# Mutating a minibinder against a Budviciaceae DUF3343 protein

A binder that covers a mixed protein surface faces a chemical trade-off. Burying nonpolar side chains is favorable, but any charged or polar group covered along with them loses water and may need a new partner. The site on this target, a DUF3343 domain-containing protein from Budviciaceae, posed that problem: proline, leucine, isoleucine, valine and methionine lay alongside acidic residues and a lysine.

Target sequence: MNPVDYQFLFYTPLGVILLKKQLMLKGIEFCVMDAPRQLSAECGMSVRFSLTKDEGYRSLINPQVSAVYRVECERYISLWQDSQ

Starting sequence of the 64-residue minibinder: EQFMRNLRAMQAYSPELARLVAEVQREAEEILRERGIRSDAGQARVYYRLFRRYSGRFRRILLQ

The predicted pose of the binder on its target:
């Protein structure tokens, strides 16, 4: 089972706070970083982390998340976009 | 009102974040008044722009 890298983008810094809390509770390492220049982000911050389960990322989406990408060799594959 | 609840949640995170959010709110309210923006969507866009402008300060606080 290979780990999968995700990039979460947010409307506000609150999204970063909420996701950090969830990842810390689950013991998942993560990085808070500037949103990749290729991607649009309302607040300019993003969170990068890896999961070993296929379906784990959807449970991490809170109302502040604007988009979720899978990261492969410097490519960003759109997995989810907020309809708003 | 959901947006205002989100602002309050950020302010509860730490005193340092609360001060930065208050700075953002003051600037946003001035812009909204000056431009006559009253719609929820218009107000949100002003805040999003300011959050992006201050993202380095927000990140510093959120990384500790």
């Amino acid at each position: 089972m290979n780990p999968v890298d995700y990039q979460f983008l947010f409307y506000t810094p609150l999204g970063v706070i909420l996701l950090k809390k969830q990842l810390m509770l689950k013991g998942i390492e993560f990085c808070v970083m500037d949103a990749p220049r290729q991607l649009s982000a309302e607040c300019g911050m993003s969170v990068r982390f890896s999961l070993t389960k296929d379906e784990g990322y959807r449970s991490l989406i809170n109302p502040q998340v604007s988009a979720v990408y899978r990261v492969e060799c410097e490519r960003y594959i759109s997995l989810w976009q907020d309809s708003q | 009102e959901q947006f205002m609840r989100n602002l309050r949640a950020m302010q509860a995170y730490s005193p340092e974040l609360a001060r930065l959010v208050a700075e953002v709110q003051r600037e946003a309210e001035e812009i909204l008044r000056e431009r006559g923006i009253r719609s929820d969507a218009g107000q949100a866009r002003v805040y999003y722009r300011l959050f992006r402008r201050y993202s380095g300060r927000f990140r510093r606080i959120l990384l500790q």

All structures and binding outcomes described here came from computation, and none was measured.

On the target, the site comprised a helix (P13, L14, V16, I17 and K20), strand residues (V32, M33, D34 and M45) and loops that included Y11, T12 and A41 through G44. The binder met it with helices 1 and 3. Each variant was compared with the parent sequence, meaning the best design up to that point.

## F to M at position 58 and Q to S at position 64

The variant combining F to M at position 58 with Q to S at position 64 scored below the parent sequence. In binder helix 3, F58 had rested against target P13 and M45, while the binder's terminal Q64 had no consistent partner. The variant could not be placed reliably on the target, so its contacts were unknown. Losing the aromatic ring was a plausible cause, although the mutations were not separated.

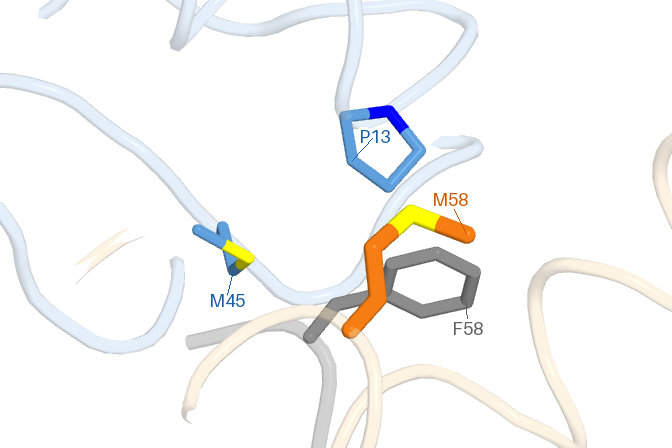
F to M at binder position 58 beside target P13 and M45, with the old side chain gray, the new one orange and target residues blue. Only one of the repeated predictions is pictured each time, with dashes for its possible hydrogen bonds; the text goes by what most predictions agree on, which may be fewer bonds.

## Y to H at position 48 and R to I at position 52

Changing Y to H at position 48 and R to I at position 52 left predicted binding about the same, and the parent sequence was retained. Both positions lay in helix 3. Y48 had packed against target Y11, T12 and E42, whereas H48 only grazed Y11. R52 had hydrogen-bonded to the backbone of target A41 and E42, while I52 simply lay against E42 and C43. Either the lost contacts contributed little on balance, or other changes offset them.

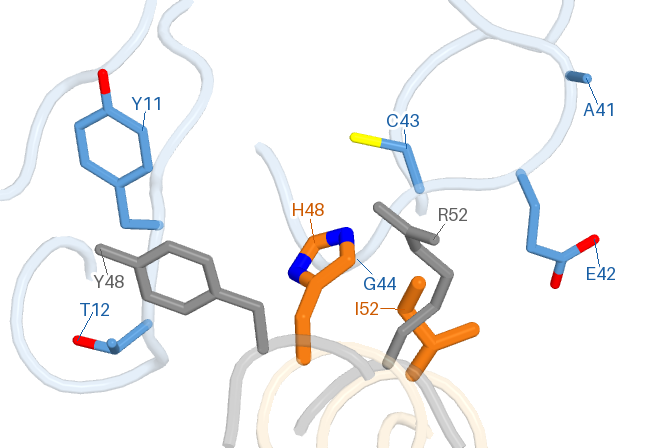
Y to H at position 48 and R to I at position 52, with target Y11, T12 and A41 through G44.

## R to I at position 59

The mutation R to I at position 59 was predicted to strengthen binding greatly. From helix 3, R59 had formed a salt bridge with target D34 and leaned on M45. I59 instead packed across target V32, M33, D34 and M45. Elsewhere, binder S55 gained a hydrogen bond to D34, binder M10 reached target I17 and binder R52 reached G44, while binder L62 lost contact with M45.

A compact hydrophobic side chain probably suited these strand residues better than a long, charged one. Salt bridges carry a cost in lost hydration, and here the acid still had a polar partner in S55. I59 was carried forward.

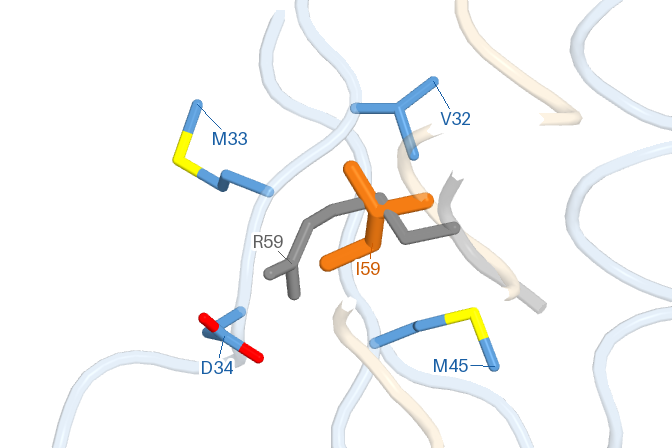
R to I at position 59, with target V32, M33, D34 and M45.

## E to A at position 30

With E to A at position 30, the variant scored about level with the parent sequence and was not kept. Neither side chain at this helix 2 position made a lasting contact with the target, which probably explained why removing the charge mattered so little.

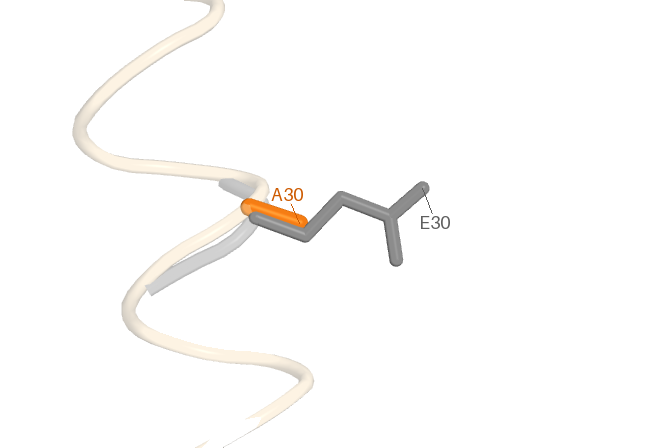
E to A at position 30, with no target residue near enough to be drawn.

## L to M at position 17

The variant carrying L to M at position 17 scored above the parent sequence and replaced it. This helix 2 residue only brushed target I17 both before and after, so the contacts did not explain the gain. The flexible, unbranched methionine may have settled more easily among its neighbors in the binder.

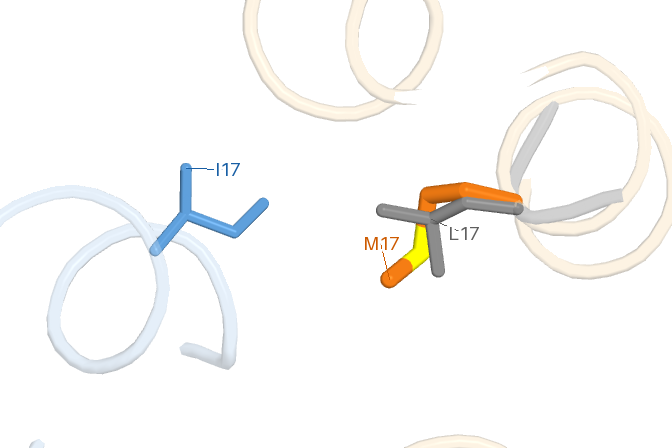
L to M at binder position 17, with target I17.

## Y to I at position 48

Predicted binding was essentially unchanged by Y to I at position 48, and tyrosine stayed. In this parent sequence Y48 lay against target Y11 and E42, and I48 kept only E42. Together with the earlier histidine variant, this suggested that packing on target Y11 added little.

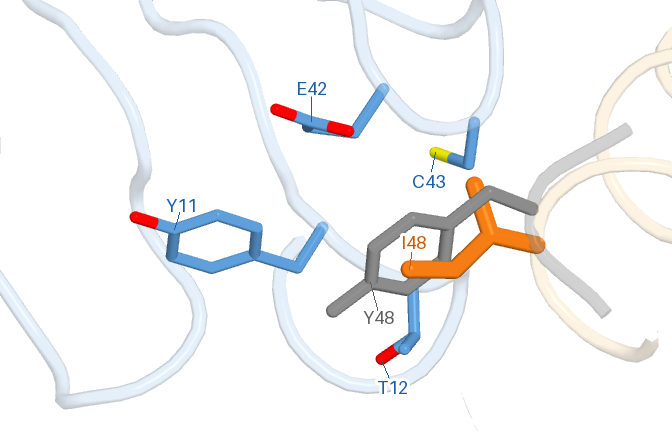
Y to I at position 48, with target Y11, T12, E42 and C43.

## M to W at position 10

Mutating M to W at position 10 was predicted to weaken binding severely. M10 projected from helix 1 onto P13, L14 and I17 of the target helix. With tryptophan, no dependable model of the complex emerged. The large, rigid ring was probably unable to fit a space to which methionine could adapt, despite being hydrophobic itself.

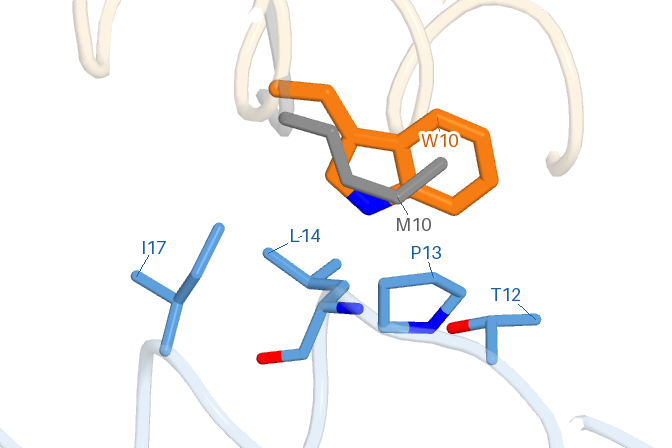
M to W at position 10, with target T12, P13, L14 and I17.

## M to E at position 10

M to E at position 10 gave a variant that scored below the parent sequence. E10 still met target P13, L14 and I17 and added a hydrogen bond to the L14 backbone, while binder S55 lost its packing against target M45. The new bond probably did not repay the cost of stripping water from a carboxylate among nonpolar side chains.

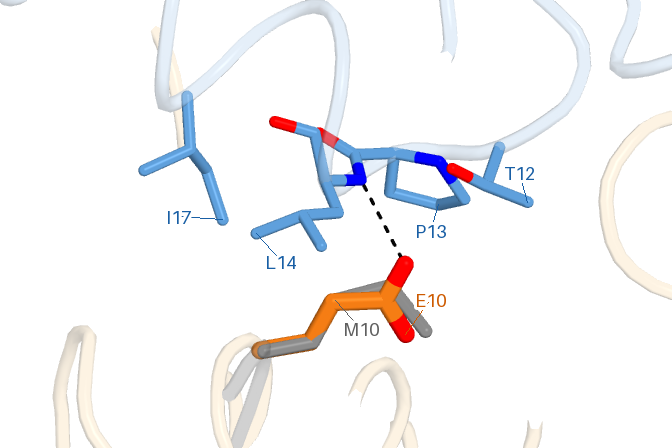
M to E at position 10, with target T12, P13, L14 and I17.

## R to I at position 52 and I to L at position 59

Together, R to I at position 52 and I to L at position 59 scored far below the parent sequence. R52 had bonded to the backbone of target A41 and E42 and packed against C43 and G44, but I52 merely skimmed E42. L59 kept target V32, M33 and M45 and lost D34. Binder S55 also lost its bond to D34 and its contact with M45, and binder Y48 parted from target Y11.

Because I52 had been tolerated in an earlier pair, the different branching of leucine may have disturbed the arrangement around D34. That pair had a different parent sequence, however, so neither mutation could be assigned the loss.

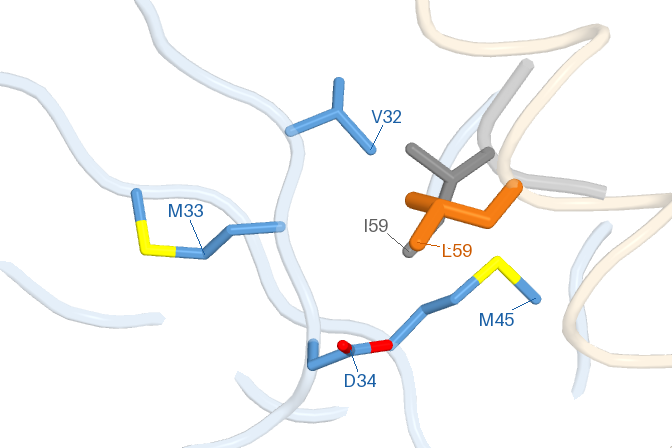
I to L at position 59, with target V32, M33, D34 and M45.

## F to S at position 51

F to S at position 51 was predicted to weaken binding sharply. The F51 ring in helix 3 had spanned target T12, P13 and C43, linking segments far apart in the target's sequence. The serine variant had no trustworthy bound arrangement. A small polar side chain presumably left too much of this surface uncovered.

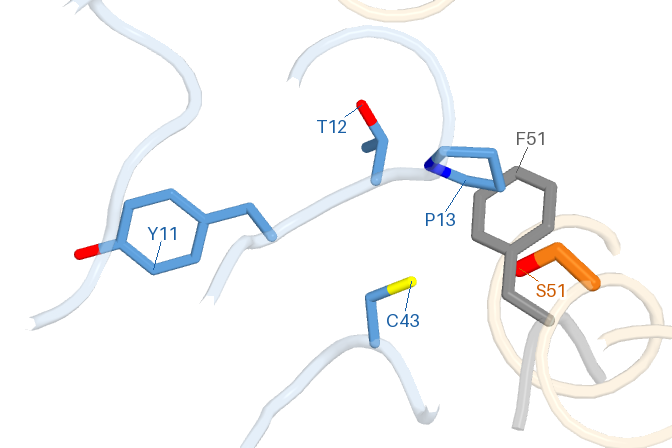
F to S at position 51, with target Y11, T12, P13 and C43.

## M to V at position 17

After M to V at position 17, the design scored far below the parent sequence. Valine, like methionine, made only glancing contact with target I17, and binder S55 lost its packing on target M45. These small differences hardly accounted for so large an effect. Valine is shorter than methionine or leucine and less favorable in helices, so it may have supported the binder's fold less well.

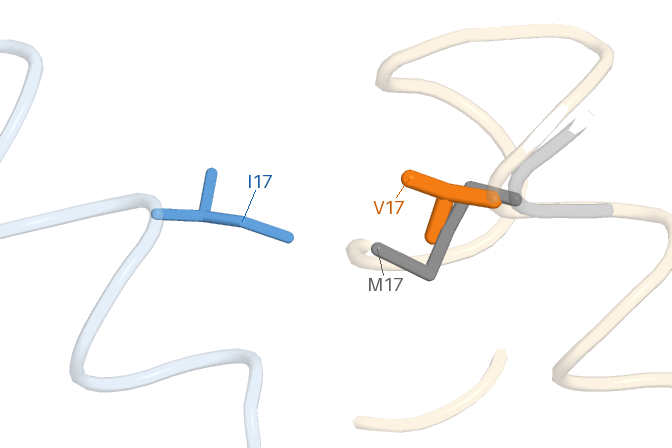
M to V at binder position 17, with target I17.

## F to V at position 58

The mutation F to V at position 58 was predicted to weaken binding greatly. F58 had covered target P13 and M45, and with valine the binder's placement became uncertain. The earlier variant containing M58 had also lacked a reliable placement, suggesting that this position needed the breadth of a ring as well as nonpolar character.

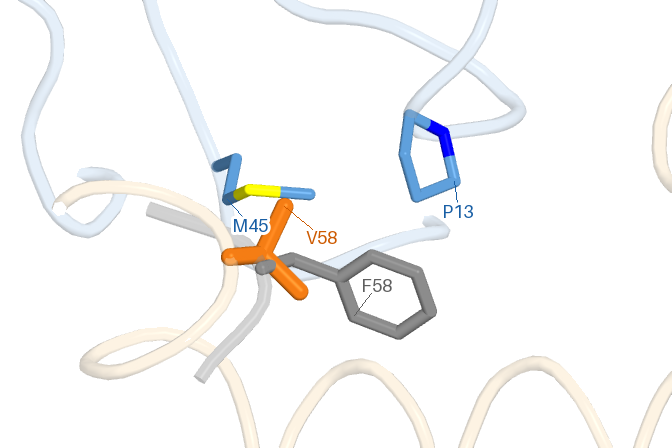
F to V at position 58, with target P13 and M45.

## F to M at position 3 and L to S at position 63

Combining F to M at position 3 with L to S at position 63 was predicted to strengthen binding, and both mutations entered the parent sequence. In helix 1, F3 had made no persistent target contact, whereas M3 packed against target T12. At the end of helix 3, L63 had rested on target V32, which S63 scarcely reached. The new contact may have outweighed the diminished one, or serine may have suited the helix end, but neither mutation was tested alone.

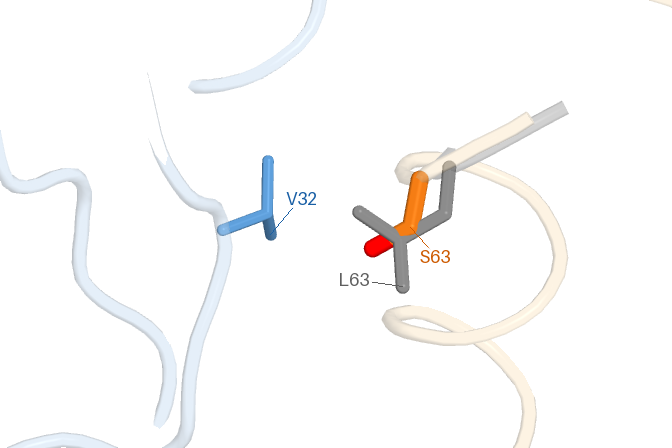
L to S at position 63, with target V32.

## Y to L at position 13

The variant with Y to L at position 13 scored about the same as the parent sequence and was set aside. Y13 in helix 1 had packed against target I17 and hydrogen-bonded to K20. Leucine preserved only the packing, which suggested that the bond was worth little, perhaps because water could satisfy the lysine equally well.

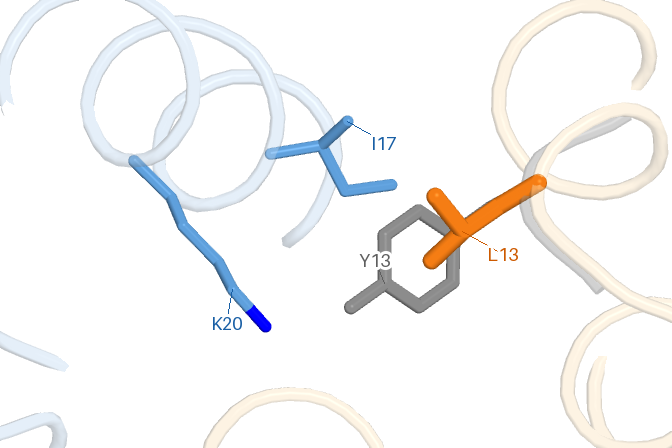
Y to L at position 13, with target I17 and K20.

## Y to D at position 13

Y to D at position 13 made no appreciable difference to predicted binding, so Y13 remained. D13 touched target I17 but, despite its negative charge, formed no salt bridge with K20. With aromatic, aliphatic and acidic residues all scoring alike, this position appeared permissive.

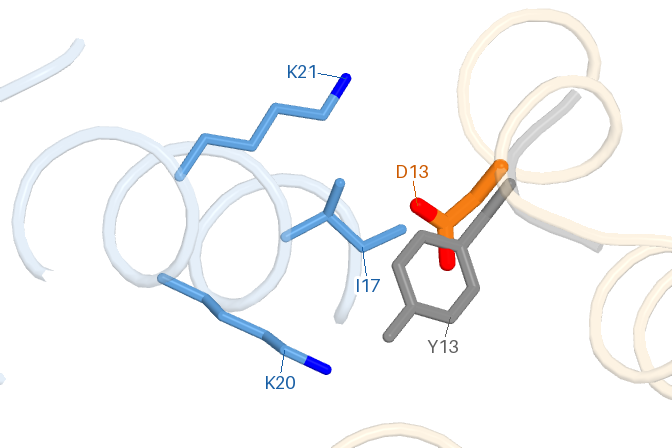
Y to D at position 13, with target I17, K20 and K21.

## R to W at position 52

Changing R to W at position 52 produced a variant that scored far below the parent sequence. R52 had hydrogen-bonded to the backbone of target E42 and lain along E42 and C43. The tryptophan variant could not be positioned with confidence. Since an earlier variant had given up that bonding without penalty, crowding of the target loop by the bulky ring seemed the likelier cause.

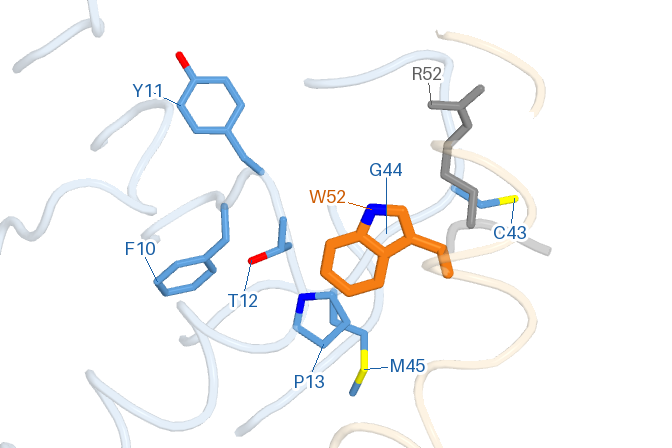
R to W at position 52, with target F10 through P13 and C43 through M45.

## A to L at position 9 and F to H at position 51

The pairing of A to L at position 9 with F to H at position 51 was predicted to weaken binding. In helix 1, L9 contacted target L14 as alanine had. H51 retained target P13 and C43 but lost T12, as did binder M3. A smaller, more polar ring may have covered this patch less well, in line with the serine result, though a contribution from L9 could not be excluded.

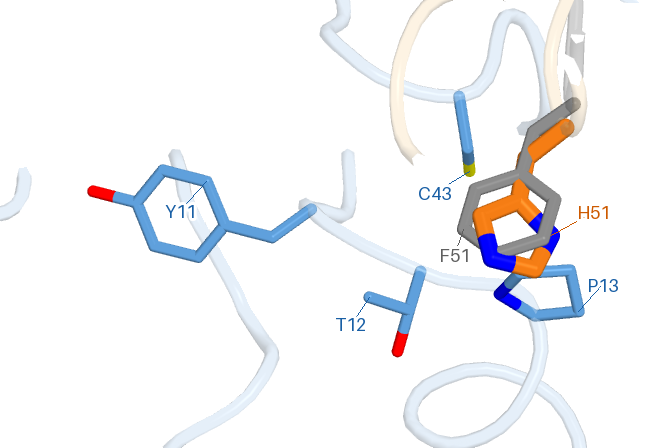
F to H at position 51, with target Y11, T12, P13 and C43.

## M to S at position 10 and S to M at position 55

With M to S at position 10 and S to M at position 55, the variant scored far below the parent sequence. M10 had covered target P13, L14 and I17, while S55 in helix 3 had bonded to D34 and touched M45. The modelled complex was too uncertain to give new contacts. Serine may have left a gap over the target helix, and methionine may have crowded D34 while removing its polar partner, but the effects could not be separated.

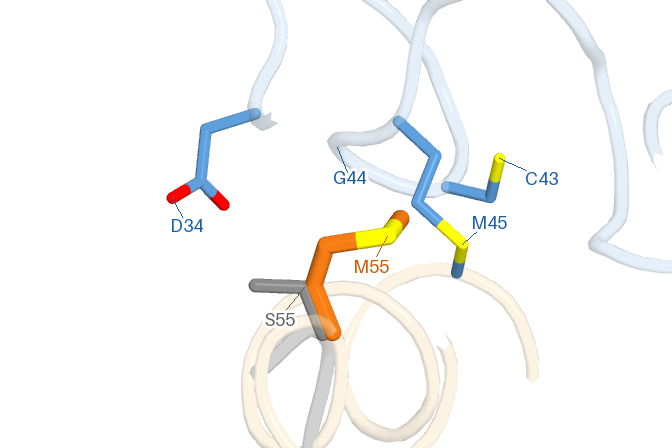
S to M at position 55, with the variant laid onto the parent sequence's pose beside target D34, C43, G44 and M45.

## The final design

The best design overall had this sequence: EQMMRNLRAMQAYSPEMARLVAEVQREAEEILRERGIRSDAGQARVYYRLFRRYSGRFIRILSQ

It carried R to I at position 59, L to M at position 17, F to M at position 3 and L to S at position 63. It scored far above the starting sequence, and its interface was predicted with confidence.

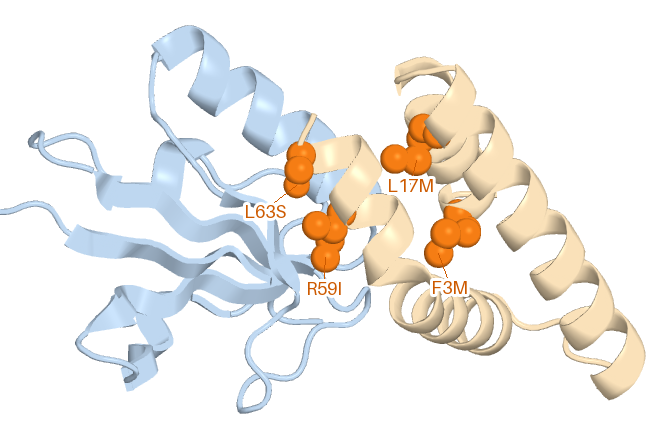
The whole final complex, with the target pale blue, the binder pale orange and side chains that differ from the start as orange spheres.

## What this target wanted from a binder

The predictions favored closely fitted nonpolar side chains: a flexible methionine at binder position 10 against the target helix, phenylalanines at 51 and 58 around target P13, and isoleucine at 59 on the strand residues. Polar groups accompanied this packing, with binder S55 bonding to target D34, binder R52 to the E42 backbone, and the binder's backbone at L62 and Q64 to target K20. Methionine was preferred at binder position 17 despite minimal contact, and M3 and S63 were favored as a pair. Positions 13, 30 and 48 tolerated the mutations tried.

The predictions argued against tryptophan at 10 or 52, glutamate at 10, arginine at 59, valine at 17, and smaller replacements for either phenylalanine. Overall, they favored covering the target's nonpolar patches with side chains of matching shape, even at the price of a salt bridge or an extra hydrogen bond.